User: The target is a DUF3343 domain-containing protein from Clostridia, possibly just one domain of it: MSIRYNLYITFPSIHDVLAMEKALKSVRDTSIRFEIVPTPQSLTKSCSSCIKTDEQNKGAILEIARKTHIPVTGVYLMEDKFS

The starting binder is a nanobody, numbered sequentially along its chain: EVQLQASGGGLVQAGGSLRLSCAASGRTSSINGMAWFRQAPGKEREFVTAIILKDGVKSYTDSVKGRFTISRDNAKNTVYLEMNSLKPEDTAVYYCATLNPKGGIISLNDKDYAYWGQGTQVTVSS

This is the structural model for those sequences.
Amino acid sequence: MSIRYNLYITFPSIHDVLAMEKALKSVRDTSIRFEIVPTPQSLTKSCSSCIKTDEQNKGAILEIARKTHIPVTGVYLMEDKFS
Amino acid sequence: EVQLQASGGGLVQAGGSLRLSCAASGRTSSINGMAWFRQAPGKEREFVTAIILKDGVKSYTDSVKGRFTISRDNAKNTVYLEMNSLKPEDTAVYYCATLNPKGGIISLNDKDYAYWGQGTQVTVSS
Repeated sequence: MSIRYNLYITFPSIHDVLAMEKALKSVRDTSIRFEIVPTPQSLTKSCSSCIKTDEQNKGAILEIARKTHIPVTGVYLMEDKFS
Repeated sequence: EVQLQASGGGLVQAGGSLRLSCAASGRTSSINGMAWFRQAPGKEREFVTAIILKDGVKSYTDSVKGRFTISRDNAKNTVYLEMNSLKPEDTAVYYCATLNPKGGIISLNDKDYAYWGQGTQVTVSS
């Protein structure tokens, strides 16, 4: 694992980011690890914060967003040294 | 500007295999990656897979993992999509597209892609 790619999920507003954080924390399974981070500059036209997580969590996170009606503007797999 | 030519589609029975090609021409030095999207009748265009050309990093949508393989031939500016264990649900027009962002990024949103091929029809009969 010499080069790390992470999943970045972007949202229309900070309200949506915080709603997603709340939804992810209310899942009793703690296997989904995530952080709220500054949105990488290459991902323009998004809220200044986004969620960073492991790519393997993509399916679970998108399903939670769909069920809770949290809008997602983008999903990116991105190399850390470019952000 | 970049031109993309997708080919290799056809009619195949469920369980069968197809190999798609997407060849790039024009200003190919600006291409950082290539992706496949598909669109079934009456549905929105959806991400299938992509590859970053410089390092071969790949991503697949969940429904095709283990059945589809993307690969690259950088000398020919071409990517391939090997599709195995095809299902009727895989029936769609398959489009290739270039990644527009800086290298090291794969996007699942078709609006992030600048150049598109015309598509190739894949039909899987049951």

Where do they meet?

Reply: The binder's CDR3 runs along the target strand from Val75 to Glu79, pairing backbone to backbone, while CDR2 meets the target's Tyr5. All structures and binding effects here are computed, not measured.

User: The first candidate takes the binder's Gly104 to Asn. This CDR3 glycine makes a backbone hydrogen bond with the target's Glu79.

Reply: It is expected to be a stronger binder and becomes the incumbent. Asn104 keeps that bond, adds another to Glu79 and packs on the target's Tyr5. Its amide probably helps by reaching partners that glycine cannot.

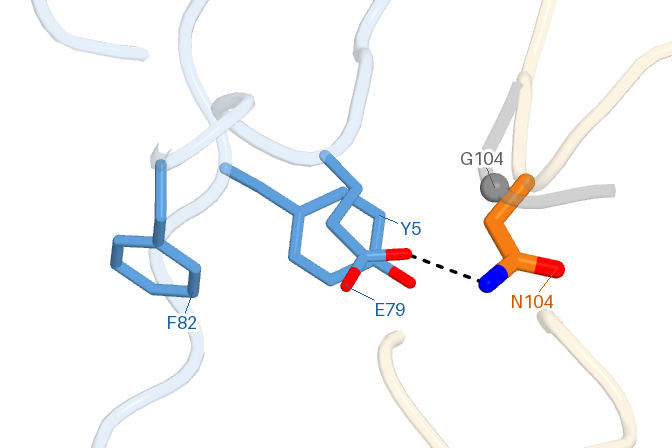
Gly104 to Asn near Tyr5, Glu79 and Phe82, with the old side chain gray, the new orange and target residues blue. Only one of the repeated predictions is pictured each time, with dashes for its possible hydrogen bonds; the text counts only contacts that most of the models share.

User: What about Ile106 to Thr, in CDR3? The isoleucine packs against the target's Leu77 and pairs with its backbone.

Reply: A far weaker binder is expected, with no reliable pose. Threonine is also branched but smaller and polar, so it probably covers the leucine poorly.

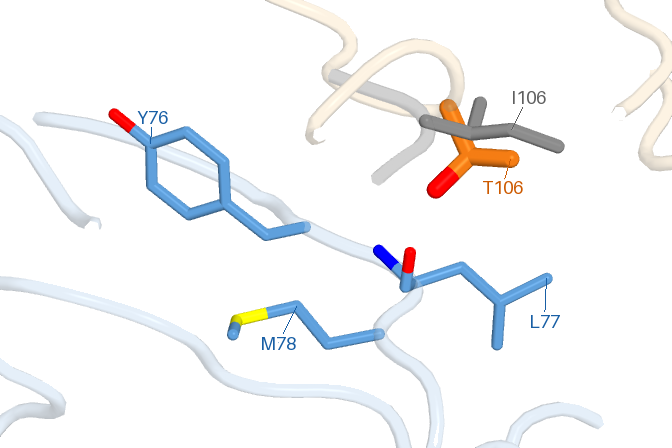
Ile106 to Thr, laid onto the incumbent's pose beside target Tyr76, Leu77 and Met78.

User: And Val57 to Trp, Ile105 to Phe and Ile106 to Tyr together? The originals touch the target's Tyr5, its Tyr76 and Met78, and its Leu77, respectively.

Reply: This candidate is expected to bind more weakly, in a different pose. On the target, Trp57 now meets Leu62 and Val72, Phe105 meets Leu7, Lys58 and Val75, and Tyr106 lies along residues 72 to 75. The rings may not fit the original arrangement, but no one mutation can be blamed.

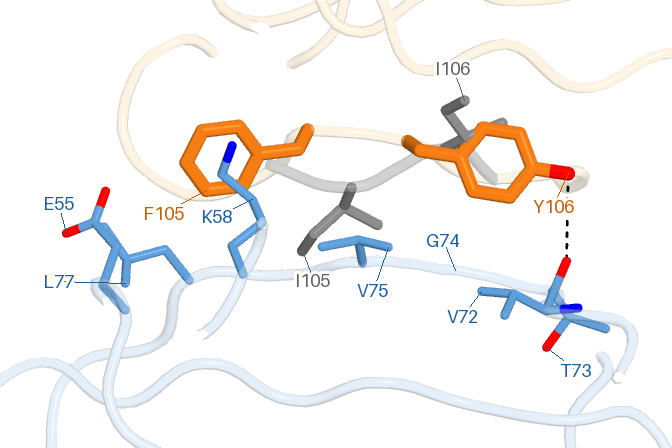
Ile105 to Phe and Ile106 to Tyr near target Lys58 and Val72 to Val75, with the old binder laid onto the new pose.

User: In CDR2, Ile52 rests on the target's Tyr5. How does Ile52 to Arg fare?

Reply: It is expected to be a much weaker binder, and no convincing pose emerges. A long, charged side chain likely suits this compact contact badly.

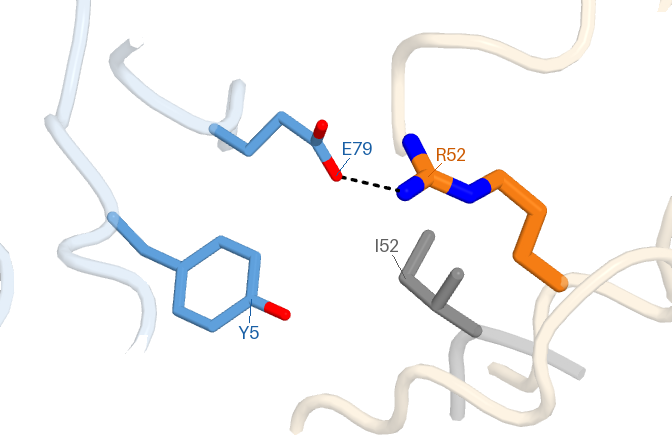
Ile52 to Arg near target Tyr5 and Glu79.

User: Leu108, in CDR3, packs on the target's Val75 and bonds to its backbone. What of Leu108 to Tyr?

Reply: The prediction is a stronger binder, which takes over as incumbent. Tyr108 keeps both contacts and spreads onto the target's Lys58, Tyr76 and Leu77. That broader packing seems to outweigh the loss of hydrogen bonds from the binder's Ser59 and Tyr60 to Lys58.

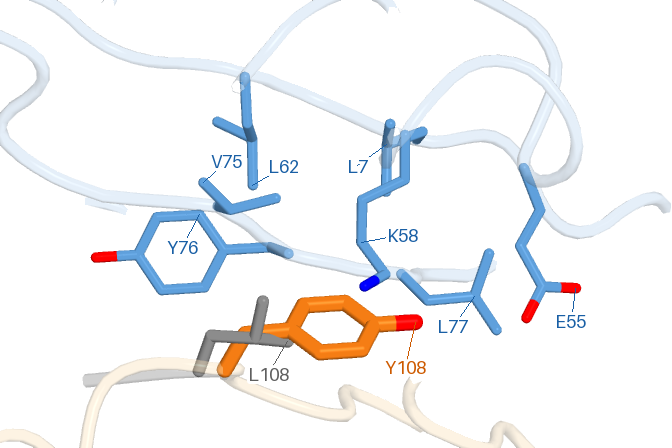
Leu108 to Tyr among target Lys58, Val75, Tyr76 and Leu77.

User: Then Tyr108 to Phe, removing the hydroxyl from the ring that covers those target residues?

Reply: Expected binding is about the same, so Tyr108 stays. Phenylalanine makes the same contacts, suggesting that the ring matters more than the hydroxyl.

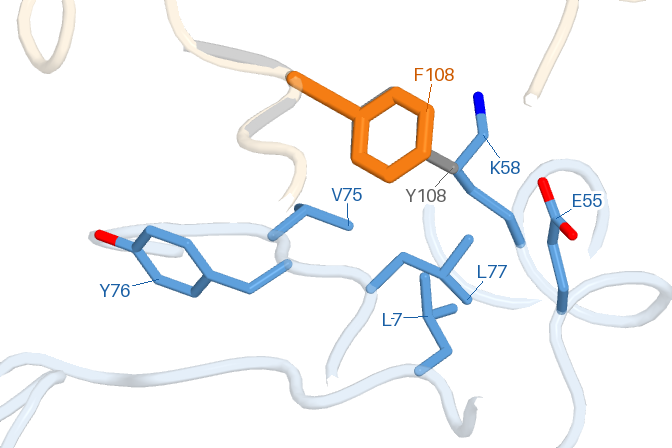
Tyr108 to Phe among target Lys58, Val75, Tyr76 and Leu77.

User: Ile105 lies against the target's Tyr76 and Met78. What happens with Ile105 to Pro?

Reply: Expect a far weaker binder, without a dependable pose. Proline offers less packing surface and restricts the backbone, which could disrupt CDR3's pairing with the target strand.

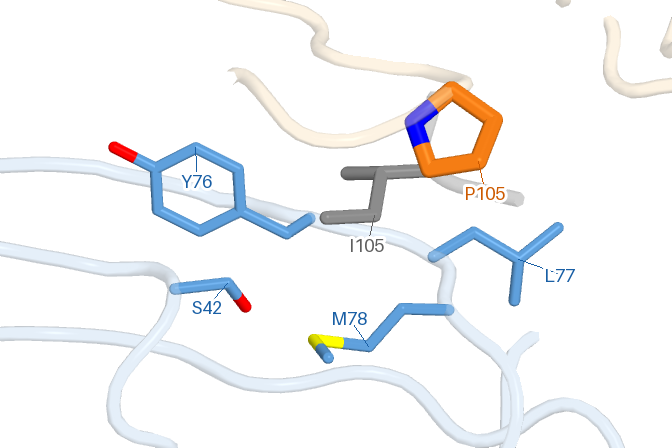
Ile105 to Pro, laid onto the incumbent's pose beside target Tyr76, Leu77 and Met78.

User: Consider Ser59 to Ile, Asn104 to Trp and Ile106 to Trp. On the target, CDR2's Ser59 hydrogen-bonds to Glu55, Asn104 touches Tyr5 and Glu79, and Ile106 touches Leu77.

Reply: Together they are expected to give a much weaker binder, and its placement is uncertain. Crowding and lost polar contacts are both plausible, but the effects can't be separated.

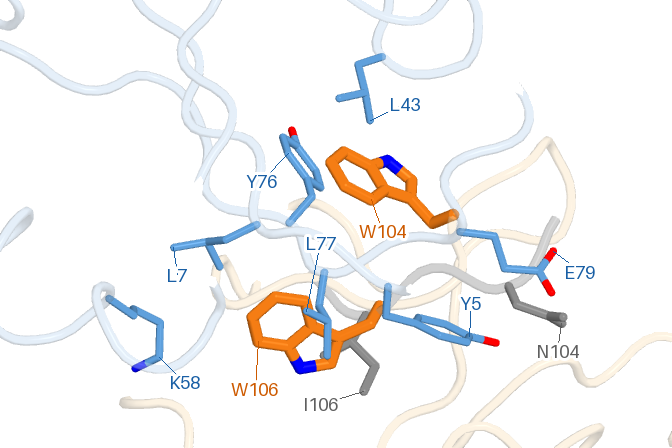
Asn104 to Trp and Ile106 to Trp, laid onto the incumbent's pose near target Tyr5, Leu77 and Glu79.

User: How about Ile52 to Leu, Ser59 to His and Ile105 to Trp? These positions contact the target's Tyr5, its Glu55, and its Tyr76 and Met78.

Reply: Predicted binding is far weaker. His59 keeps the Glu55 bond and reaches the target's Leu77, while Trp105 adds the target's Ser42 and Leu43. However, Leu52 only grazes Tyr5, and the binder's Asp55 stops packing on it. Uncovering Tyr5 may be the cost, though no mutation is isolated.

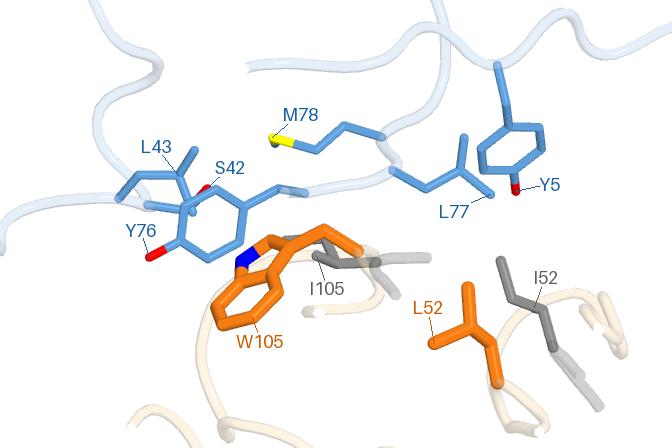
Ile52 to Leu and Ile105 to Trp near target Tyr5, Ser42, Leu43, Tyr76 and Met78.

User: What does Ile106 to Leu do, at the contact with the target's Leu77?

Reply: It is expected to be a weaker binder. Leu106 retains the packing and backbone bond, and the binder's Ile105 even gains the target's Leu43, so contacts don't explain it. Isoleucine's shape and preference for extended strands may matter.

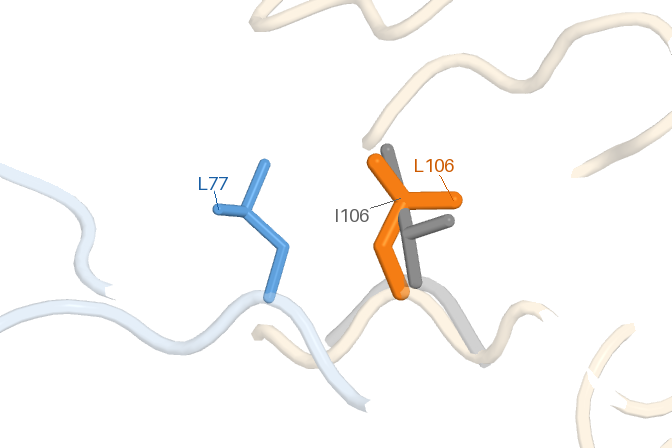
Ile106 to Leu beside target Leu77.

User: Asp112, in CDR3, hydrogen-bonds to the target's Tyr76. And Asp112 to Ile?

Reply: Weaker binding is expected. Isoleucine's side chain cannot hydrogen-bond and hardly reaches Tyr76, so it likely gives up a useful contact for little return.

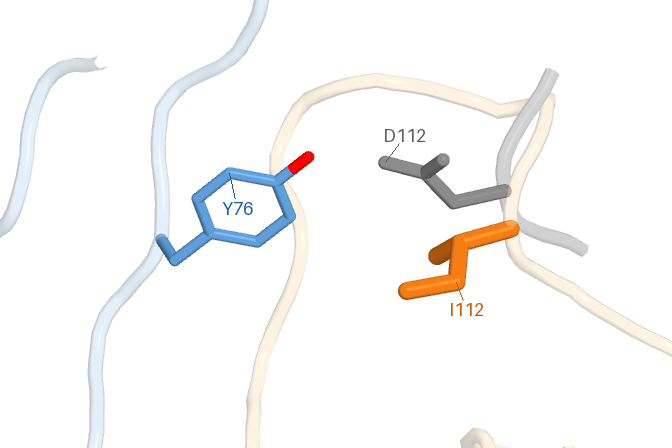
Asp112 to Ile beside target Tyr76.

User: What about Asn104 to Ile? The asparagine packs on the target's Tyr5 and bonds to its Glu79.

Reply: That is expected to make a weaker binder. Ile104 loses those partners and sits against the target's Leu43 and Tyr76 instead. The new packing apparently doesn't replace the polar link.

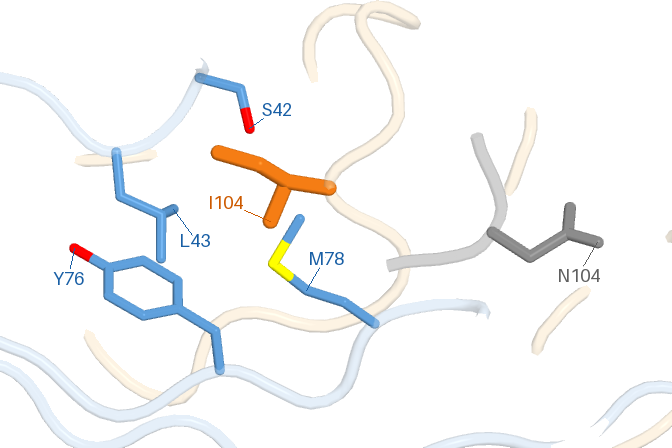
Asn104 to Ile near target Ser42, Leu43, Tyr76 and Met78, with the old binder laid onto the new pose.

User: Gly103, in CDR3, has no consistent target contact. How does Gly103 to Ser compare?

Reply: Predicted binding is essentially unchanged, and the glycine stays. Serine just brushes the target's Ser42 and Met78, probably too lightly to matter.

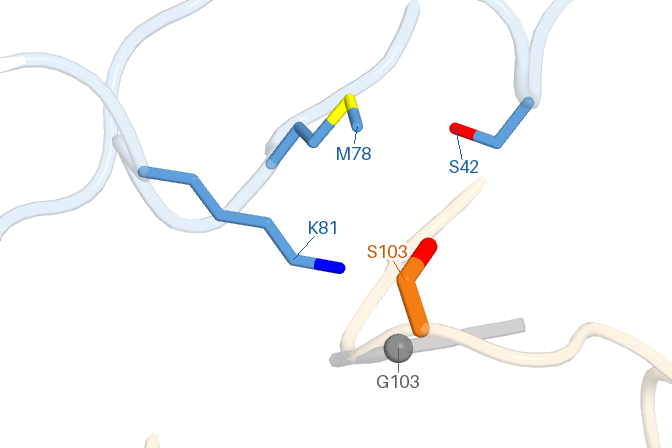
Gly103 to Ser near target Ser42, Met78 and Lys81.

User: Ser107, also in CDR3, packs on the target's Tyr76. What of Ser107 to Ala?

Reply: This is expected to be a stronger binder and is the new incumbent. Alanine touches the same residue, so the contacts offer no clear reason. A methyl group may suit the ring better than a hydroxyl that must shed water.

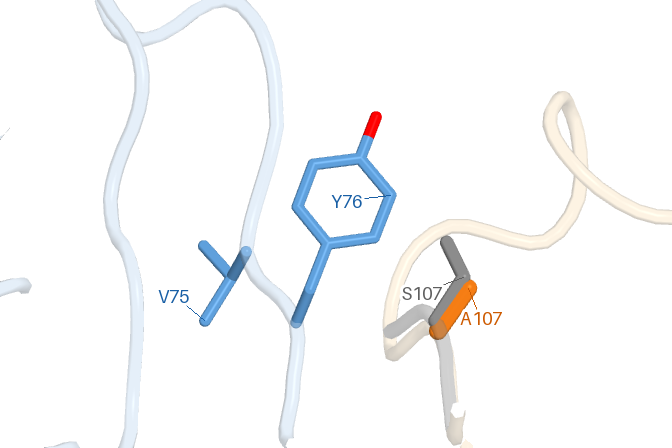
Ser107 to Ala beside target Val75 and Tyr76.

User: And Gly33 to Ser, Gly103 to Asp and Asn109 to Phe? Neither glycine steadily touches the target, and CDR3's Asn109 only skims the target's Thr73.

Reply: The trio is expected to bind more strongly, and all three enter the incumbent. Asp103 hydrogen-bonds to the target's Ser42 and forms a salt bridge with its Lys81. Phe109 covers target residues Val72 to Val75, and the binder's Lys111 gains a bond to Thr73's backbone. Ser33, in CDR1, makes no lasting contact. Extending the interface at both ends probably helps, but the credit can't be divided.

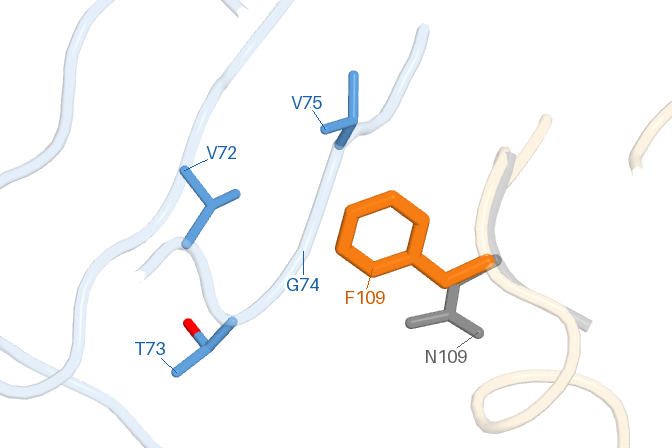
Asn109 to Phe beside target Val72, Thr73, Gly74 and Val75.

User: What about Ile52 to Val, against the target's Tyr5?

Reply: Expected strength is about level, so Ile52 remains. Valine still packs on Tyr5, suggesting a smaller branched side chain suffices. The binder's Asn104 regains a backbone bond to the target's Glu79 that the incumbent has lost, while the binder's Asp55 comes near that like charge.

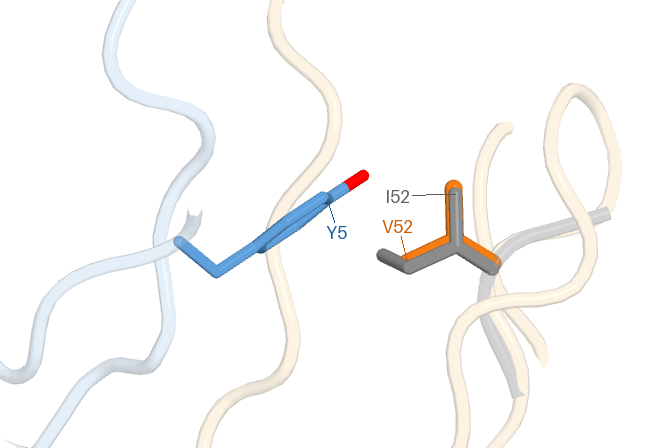
Ile52 to Val beside target Tyr5.

User: And Met34 to Val, at a CDR1 position with no steady target contact?

Reply: No real change in binding is expected, and Met34 is kept. Valine also stays clear of the target, and the binder's Asp55 loses its packing on the target's Ile3 at no apparent cost.

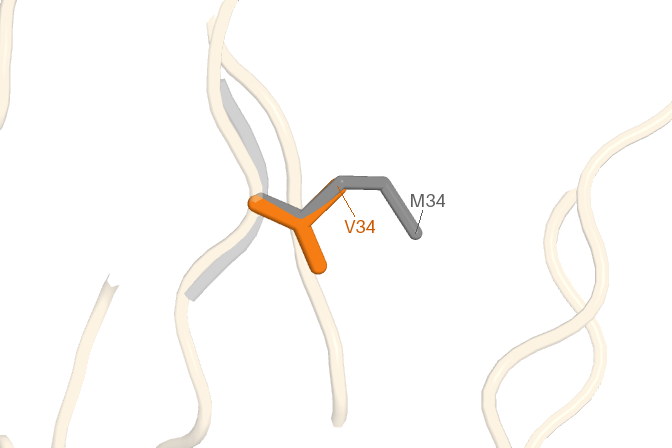
Met34 to Val, with no target residue close enough to draw.

User: Which design is best overall?

Reply: The incumbent carrying Gly33 to Ser, Gly103 to Asp, Gly104 to Asn, Ser107 to Ala, Leu108 to Tyr and Asn109 to Phe. It is expected to be a far stronger binder than the start, with a confidently modelled interface: EVQLQASGGGLVQAGGSLRLSCAASGRTSSINSMAWFRQAPGKEREFVTAIILKDGVKSYTDSVKGRFTISRDNAKNTVYLEMNSLKPEDTAVYYCATLNPKDNIIAYFDKDYAYWGQGTQVTVSS

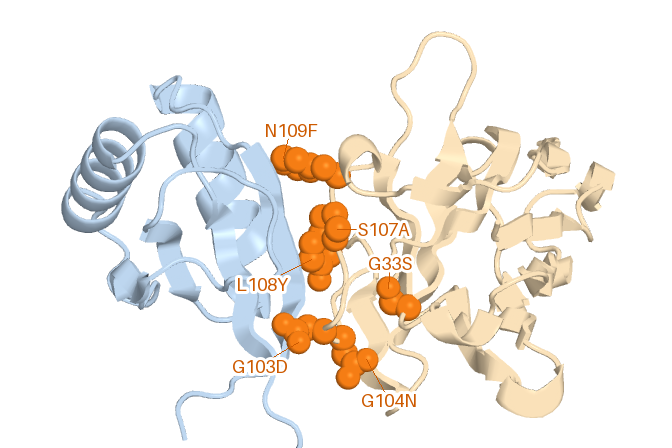
The final complex, with the target pale blue, the binder pale orange and the mutated side chains as orange spheres.

User: So what does this target want from a binder?

Reply: The predictions favor a CDR3 paired with the target's backbone at Val75 and Leu77. On the binder, they favor isoleucine at 105 and 106, alanine at 107 and an aromatic ring at 108. Asn104 is preferred to glycine or isoleucine, although its Glu79 contacts don't persist in the final model, and Asp112 supplies a hydrogen bond to the target's Tyr76. In CDR2, isoleucine or valine at 52 covers the target's Tyr5, alongside Asp55 and Val57. Asp103 and Phe109 appear to suit the two ends of the site, but are supported only as part of a combination.

The predictions argue against arginine at binder position 52, proline at 105, threonine or leucine at 106, and isoleucine at 112. They also disfavor every tested combination that puts a bulky ring at 105 or 106.